# Reshaping a nanobody against nucleoid-associated protein ENM58_09580

A glycine, the first of three in a row, offers its bare backbone in a loop of nucleoid-associated protein ENM58_09580, from an Armatimonadota bacterium. Nearby helices present both acidic and hydrophobic side chains. Our binder for this site is a 117-residue nanobody. Every structure and outcome here is computed, and none has experimental confirmation.

Target, possibly one domain of the protein: MRSLLQQLLMRKALHLQERIAELQKELEQTKVEGTAGGGVVKVIASASGEILEVKISKELLKPEELELLEDLVLVAVRDALAKAQEASASKWQTMLSELGIPTDLLFGGSPR

Starting nanobody: QVQLAESGGGLVQPGGSLRLSCSASGGIDRLKSMGWYRQAPGKQRELVASILIALGDKTNYADSVKGRFTISRDNVEKRVYLEMNNLKPEDTAVYYCNAQVGRAQYWGQGTQVTVSS

Predicted complex (target, then binder):
């Protein structure tokens, strides 16, 4: 025989699971853009951390500019991933706050 | 280690002008680009203007500032300037200098520009 407390805990667990699934879907649909060289390289990522698109200015497609291209792509990817992390953290904080969970203990300092 | 220092921000009336300056110091031998970004309250940081030094000082501007803002640099002093003319209230933001050296990006602390009557 299950107690009323066990039934309430099960309902809360299912609700949390639903909220996490909704958040993960929202993160997949949230796009951020990293850039380098003032926009000559752009990288689109999802807040879930997936790289979705790389856009490169044709001016970089010269053999003598290969090292510059590599540097700019690396910087743009880092920028996109940093922004994805910030967006993800922001949405996680919102969900945990709505559930009454103190976010200061979980995430530490303030994001920029 | 690269350090960026901005100056030239302030309060100005609509239609006025400001000149921002940013100097770069430290290990800047592989300087690839410098530029200006801005962030208004509640908005994402956005590109204003940039110079891609590694591609012959190719400049790029946000559509919202074309014809009003001019980016330039002084190679000897390793400075970049942003001449802002015909300023509008929507130009109000914190302006950040950005530099890319090799595979790293660096940011200044920002300078406030306020365009208000």
């Amino acid at each position: 025989m299950r107690s009323l407390l066990q039934q309430l805990l099960m309902r809360k667990a299912l609700h949390l699971q639903e909220r996490i699934a909704e958040l993960q879907k929202e993160l997949e649909q949230t796009k951020v853009e990293g850039t380098a060289g003032g926009g000559v390289v752009k990288v689109i990522a999802s807040a879930s951390g997936e790289i979705l698109e790389v856009k490169i200015s044709k001016e970089l497609l010269k053999p003598e500019e290969l090292e510059l291209l590599e540097d700019l792509v690396l910087v743009a990817v880092r920028d996109a991933l940093a922004k994805a992390q910030e967006a993800s953290a922001s949405k996680w904080q919102t969900m945990l706050s709505e559930l009454g969970i103190p976010t200061d203990l979980l995430f530490g300092g303030s994001p920029r | 280690q690269v350090q960026l220092a901005e100056s030239g921000g302030g309060l100005v009336q609509p239609g006025g002008s400001l000149r921002l300056s940013c100097s770069a110091s430290g290990g800047i031998d592989r300087l690839k680009s410098m530029g200006w970004y801005r962030q208004a309250p509640g908005k994402q940081r956005e590109l204003v203007a940039s110079i891609l030094i590694a591609l012959g000082d190719k400049t790029n501007y946000a559509d919202s500032v074309k014809g009003r803002f001019t980016i330039s640099r002084d190679n000897v002093e390793k400075r970049v300037y942003l001449e802002m003319n015909n300023l509008k209230p929507e130009d109000t933001a914190v302006y950040y200098c950005n530099a890319q050296v090799g595979r790293a990006q660096y940011w200044g602390q920002g300078t406030q520009v306020t365009v208000s009557s």

Numbering is sequential along each chain, without an antibody scheme. Each round changes the current lead, the best design so far. Changed residues always belong to the binder, and the residues they touch belong to the target.

## Round 1: R30L/K32P

Q: In CDR1, Arg30 forms a salt bridge with target Glu67, while Lys32 grazes Leu68 and Asp71. Does R30L/K32P gain or lose predicted affinity?

A: It loses affinity, and no reliable pose emerges. Removing positive charges beside an acidic helix may hurt, and proline may distort the loop.

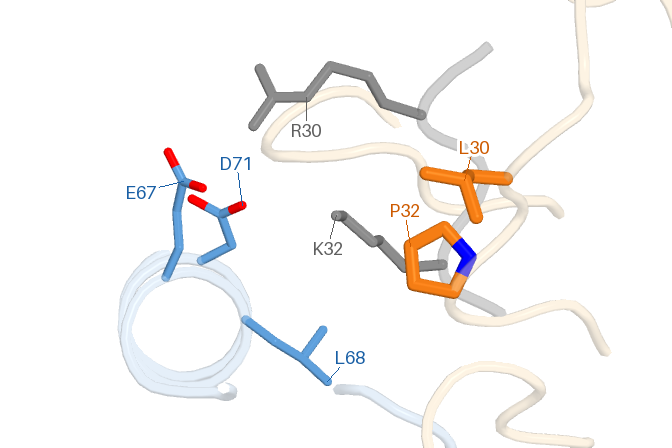
R30L/K32P near Glu67, Leu68 and Asp71, with old side chains gray, new ones orange and target residues blue. Dashes in these pictures mark polar contacts in a single prediction; some don't hold up in repeat predictions, and the text doesn't count them.

## Round 2: A54L/L55F/Q100E

Q: In CDR2, Ala54 rests on target Leu68, and Leu55 on Glu59, Glu65 and Leu68. CDR3's Gln100 hydrogen-bonds to the Gly37 backbone and touches Val75. Would A54L/L55F/Q100E be preferred over the current lead?

A: No, the lead is predicted to bind better, and the variant's placement is uncertain. The larger side chains may crowd Leu68, and glutamate lacks glutamine's hydrogen-bond donor.

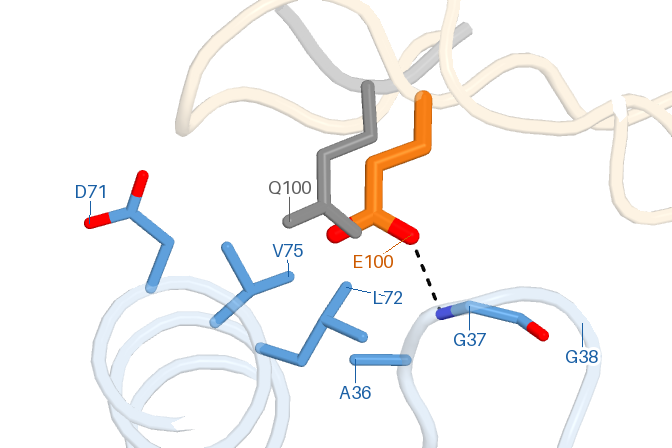
Q100E beside target Gly37 and Val75.

## Round 3: G102E/Q105H

Q: In CDR3, Gly102 brushes target Asp71 and Gln105 lies against Val75. Following G102E/Q105H, how does predicted binding compare?

A: It is worse, with no dependable pose. Repulsion between the new glutamate and Asp71 is plausible, though histidine may share the blame.

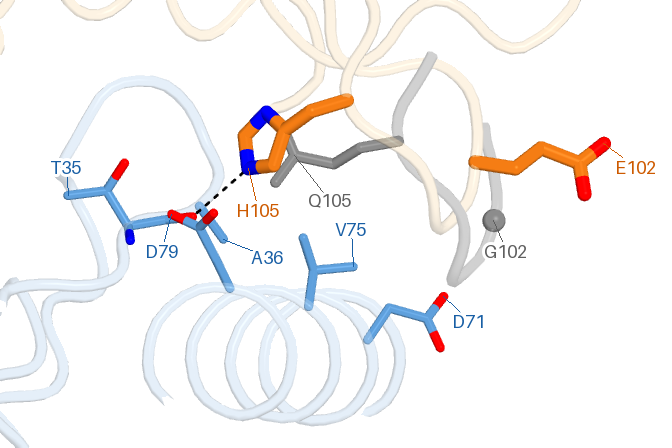
G102E/Q105H near target Asp71 and Val75.

## Round 4: L52M/G102I

Q: CDR2's Leu52 sits on target Val40, and Gly102 skims Asp71. Can L52M/G102I out-bind the lead in the model?

A: No, it ties and is set aside. Met52 additionally reaches Gly37 and Leu68, but Ile102 hardly meets Asp71. Elsewhere, binder Gln100 gains packing on Leu72 while Arg103 loses it on Asp71, so the effects may cancel.

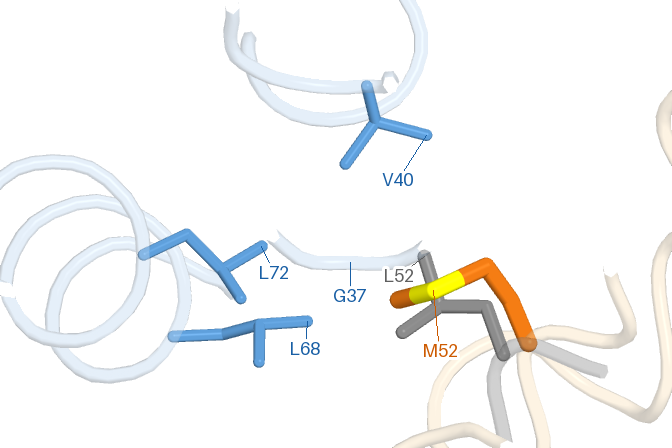
L52M among target Gly37, Val40, Leu68 and Leu72.

## Round 5: Q100P/R103T

Q: Gln100 holds the target's Gly37 backbone. CDR3's Arg103 bridges to Asp71, leans on Leu74 and hydrogen-bonds through its backbone to Arg78. Does Q100P/R103T reduce predicted affinity?

A: Yes, affinity seems to decrease, and the model cannot settle on a pose. Proline cannot donate a hydrogen bond and threonine cannot form a salt bridge; either loss could matter.

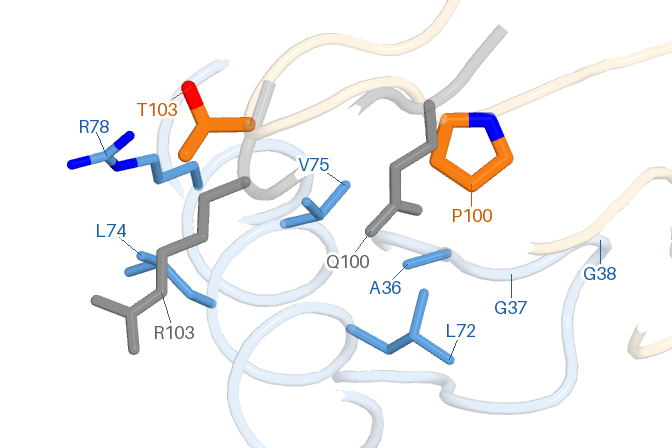
Q100P/R103T near target Gly37, Leu74, Val75 and Arg78.

## Round 6: K58N/G102R

Q: CDR2's Lys58 pairs with target Glu59, while Gly102 only grazes Asp71. Does K58N/G102R gain or lose predicted affinity?

A: Neither; affinity is roughly conserved, and the lead stays. Asn58 makes only glancing contact with Val40 and Glu59, while Arg102 bridges to Glu67 and Asp71. The new charge pairing probably offsets the lost one.

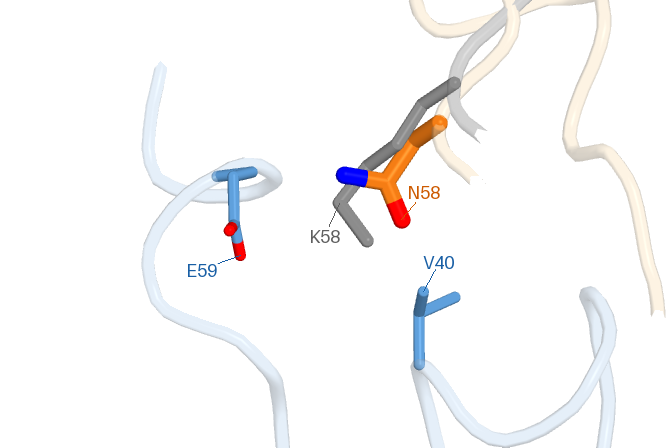
K58N beside target Val40 and Glu59.

## Round 7: S33K/S50G/L55Y

Q: Ser33 in CDR1 and Ser50 in CDR2 skim the target's glycine loop, and Leu55 contacts Glu59, Glu65 and Leu68. Would S33K/S50G/L55Y be preferred?

A: No, the starting design is predicted to bind better, and the variant has no trustworthy pose. Lysine may be too long beside Gly37, or an aromatic ring may fit poorly at 55, as suspected of phenylalanine earlier.

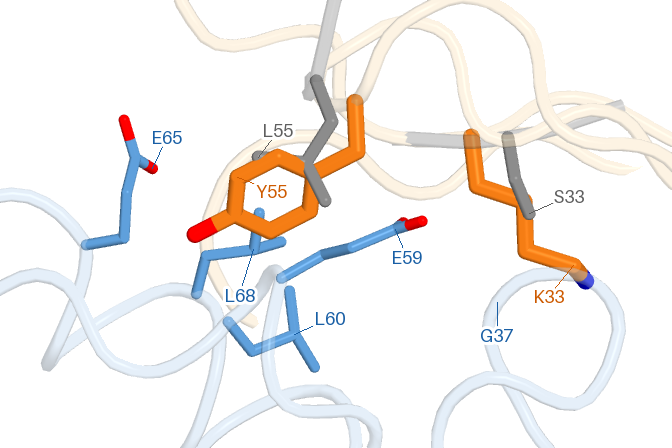
S33K/L55Y near target Gly37, Glu59, Glu65 and Leu68.

## Round 8: L52F/L55I

Q: Leu52 touches target Val40, and Leu55 touches Glu59, Glu65 and Leu68. Following L52F/L55I, how does predicted binding compare?

A: It is better, and this becomes the current lead. Phe52 spans Val40, Leu60 and Leu72, while Ile55 keeps Glu59 and Glu65. Binder Ser33 gains a hydrogen bond to the Gly38 backbone, though Ala54 leaves Leu68. The ring likely covers the hydrophobic patch more fully, but isoleucine's share is unknown.

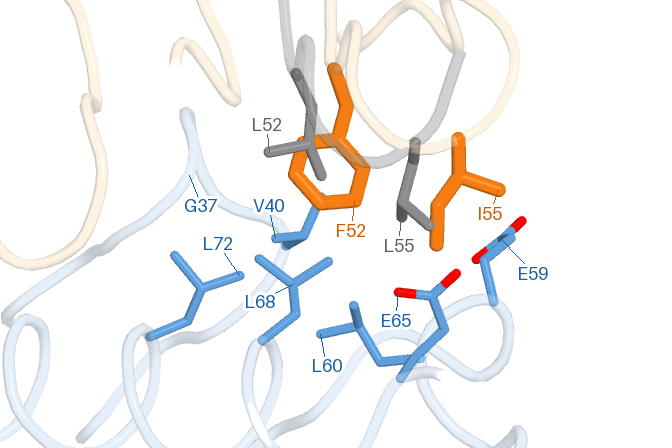
L52F/L55I near target Val40, Glu59, Leu60, Glu65 and Leu72.

## Round 9: F52I/R103M

Q: Phe52 covers target Val40, Leu60 and Leu72, and Arg103 lies along Asp71 and Leu74. Can F52I/R103M out-bind the lead in the model?

A: No, it falls short. Ile52 reaches only Gly38 and Val40. Met103 packs against the helix without a salt bridge, and binder Arg30 also loses its bridge to Asp71. Reduced coverage and lost charge pairing probably both contribute.

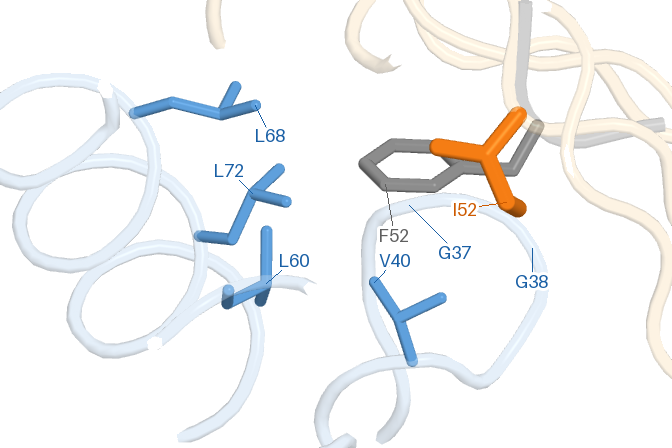
F52I near target Gly38, Val40, Leu60 and Leu72.

## Round 10: R30H/S33Y

Q: In the current lead, Arg30 pairs with target Asp71, and Ser33 nestles against Gly37 while bonding to the Gly38 backbone. Does R30H/S33Y reduce predicted affinity?

A: Yes, it seems to, and the pose is unresolved. Histidine is mostly uncharged, and tyrosine may be too bulky so close to the loop.

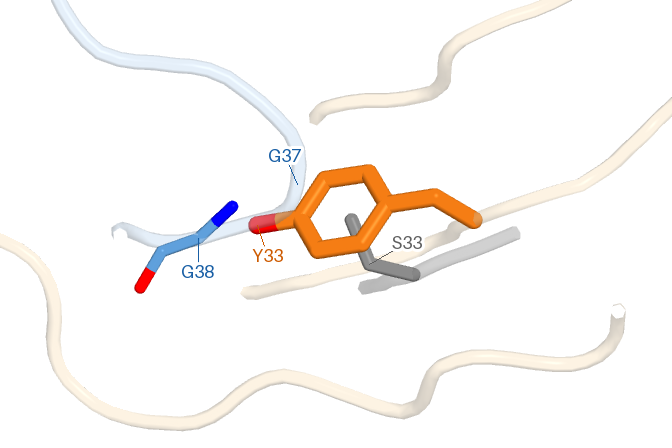
S33Y beside target Gly37 and Gly38.

## Round 11: R30H/F52Y

Q: Arg30 bridges to target Asp71, and Phe52 sits among Val40, Leu60 and Leu72. Does R30H/F52Y gain or lose predicted affinity?

A: It loses a great deal, with no credible pose. Burying a hydroxyl among hydrophobic residues may be costly, although R30H again clouds the cause.

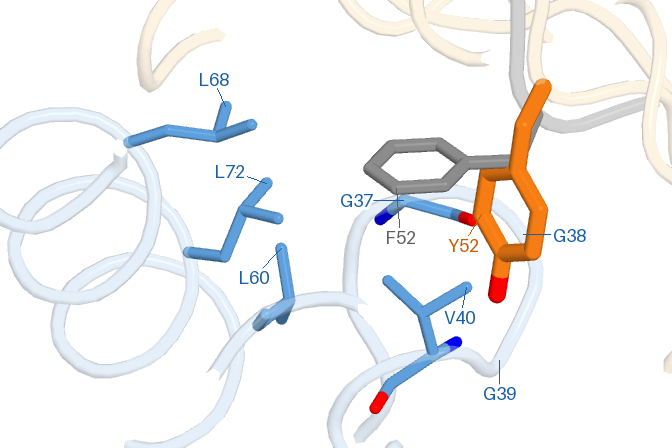
F52Y, laid onto the earlier design's pose, near target Val40, Leu60 and Leu72.

## Round 12: K32Y/Q105I

Q: Lys32 now rests on target Leu68, while Gln105 touches Val75 and hydrogen-bonds to the Thr35 backbone. Would K32Y/Q105I be preferred?

A: Yes, it is predicted to bind far better and takes the lead. Tyr32 packs against Leu68 and Asp71 and hydrogen-bonds to the latter. Ile105 keeps Val75, and binder Ala54 and Ile55 return to Leu68, though hydrogen bonds to Thr35 and Gly38 go. Tyrosine seems suited to a spot that is partly greasy and partly acidic, and isoleucine to the nonpolar valine, but neither is tested alone.

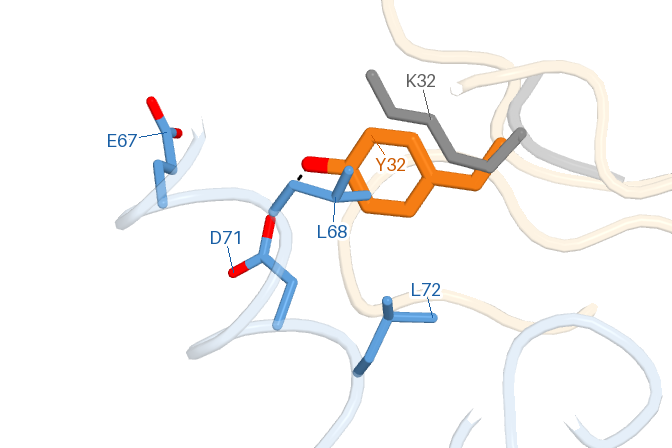
K32Y beside target Leu68 and Asp71.

## Round 13: R30K/F52M/I55L

Q: Arg30 now bridges to target Glu67 and Asp71. Phe52 touches Gly37, Val40, Leu60, Leu68 and Leu72, and Ile55 meets Glu65 and Leu68. Following R30K/F52M/I55L, how does predicted binding compare?

A: It is worse. Lys30 keeps only Glu67, Met52 gives up Leu60 and Leu68, and Leu55 trades Glu65 for Leu60. Binder Ser33 and Ser50 also lose contacts with the glycine loop, suggesting that these conservative swaps together loosen the fit.

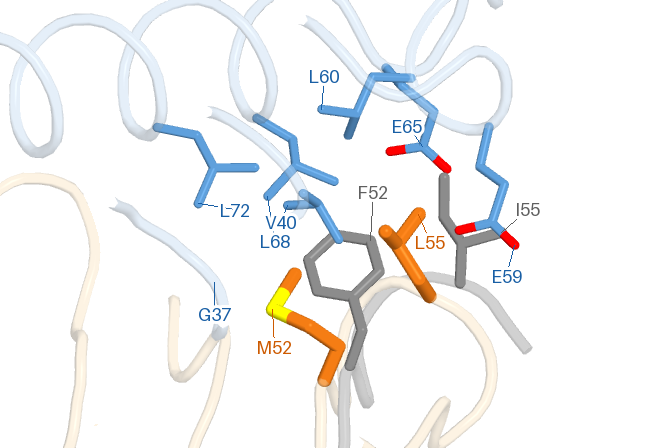
F52M/I55L near target Val40, Leu60, Leu68 and Leu72.

## Round 14: S50R/G102L/R103K

Q: Ser50 hydrogen-bonds to the target's Gly38 backbone, Gly102 brushes Asp71, and Arg103 engages Asp71 and Leu74. Can S50R/G102L/R103K out-bind the lead in the model?

A: No, it falls far short and cannot be placed reliably. Arginine may not fit against Gly38, and lysine may not reproduce Arg103's grip. Leucine is a less obvious suspect, since isoleucine at 102 appeared in a tie.

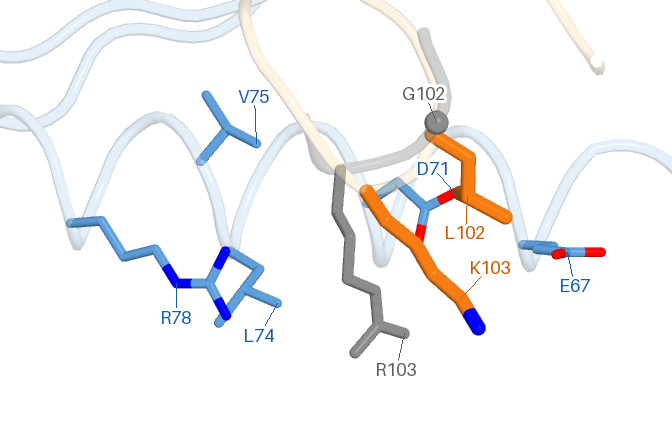
G102L/R103K, laid onto the earlier design's pose, near target Glu67, Asp71 and Leu74.

## Round 15: S50G/K58S/G102K

Q: Ser50 sits against target Gly38, Lys58 pairs with Glu59, and Gly102 skims Asp71. Does S50G/K58S/G102K reduce predicted affinity?

A: No, affinity seems to increase, making this the current lead. Gly50 just grazes Gly38, Ser58 hydrogen-bonds to Glu59, and Lys102 bridges to Glu67. Binder Arg30 switches to Glu65, while Ser33 and Tyr37 regain hydrogen bonds to Gly38 and Thr35. Better distributed charge and more room for the loop may both help. S50G also appeared in round 7's weaker variant, so its effect alone is unknown.

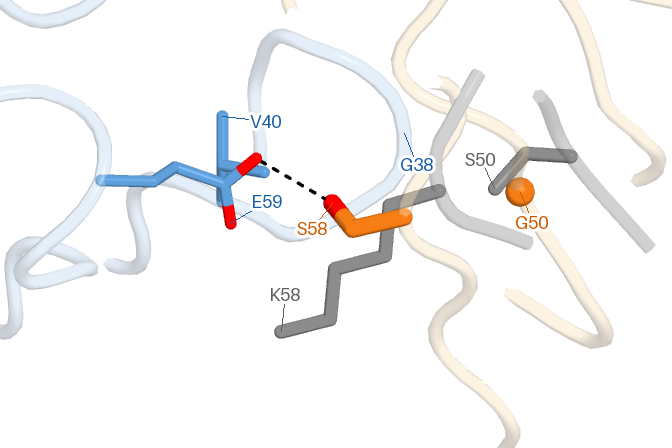
S50G/K58S near target Gly38, Val40 and Glu59.

## Round 16: Y32W/G50E

Q: Tyr32 packs on target Leu68 and Asp71, hydrogen-bonding to the aspartate, while Gly50 lightly meets Gly38. Does Y32W/G50E gain or lose predicted affinity?

A: It loses heavily, and the pose shifts. Trp32 touches Glu67, Leu68 and Asp71 without that hydrogen bond, Glu50 finds no steady partner, and binder Ser33 and Tyr37 release the loop and Thr35. The added bulk may push the nanobody out of position.

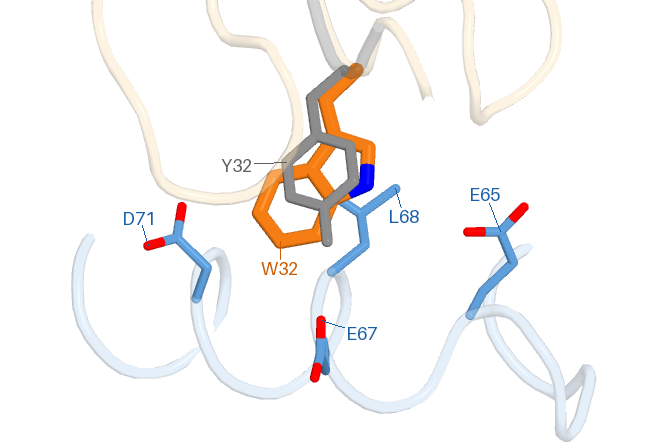
Y32W near target Glu67, Leu68 and Asp71, with the old binder laid onto the new pose.

## The resulting design

The best design comes from round 15 and carries K32Y/S50G/L52F/L55I/K58S/G102K/Q105I. It is predicted to bind far better than the start, with a confidently modelled interface.

Final nanobody: QVQLAESGGGLVQPGGSLRLSCSASGGIDRLYSMGWYRQAPGKQRELVAGIFIAIGDSTNYADSVKGRFTISRDNVEKRVYLEMNNLKPEDTAVYYCNAQVKRAIYWGQGTQVTVSS

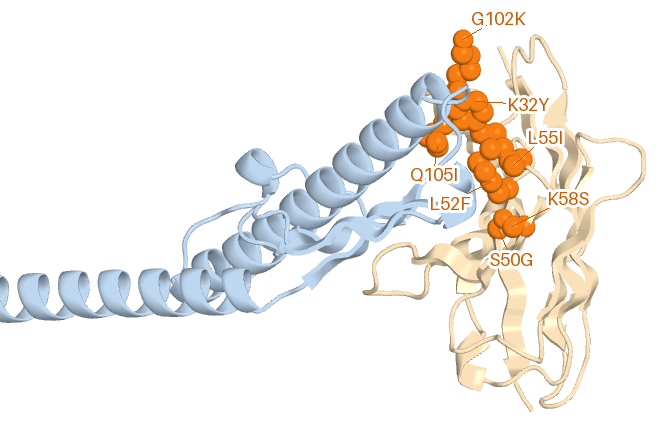
The whole final complex, with the target pale blue, the binder pale orange and side chains that differ from the start as orange spheres.

## What this target wants

Because changes always come in groups, these preferences are inferences. The predictions favor a hydrophobic core: binder Phe52 across target Val40, Leu60, Leu68 and Leu72, with Ala54 and Ile55 on Leu68, and Ile105 on Val75. Binder Tyr32 adds both packing and a hydrogen bond to Asp71.

Around that core, they favor positive side chains facing the acidic helix: binder Arg30 toward Glu65, Lys102 toward Glu67 and Arg103 toward Asp71. Serine at 58 appears sufficient for target Glu59.

At the glycine loop, they favor small residues at binder positions 33 and 50, with Gln100 bonding to the Gly37 backbone. The unchanged framework adds support, with binder Tyr37 on Thr35 and Gln44 on Lys83 and Glu86.

The predictions argue against bulk at 33 or 50, aromatics at 55, glutamate at 100 or 102, and replacing Arg30 or Arg103. Even close substitutes for Tyr32 and Phe52 appear only in variants modelled as weaker than the leads that carry them.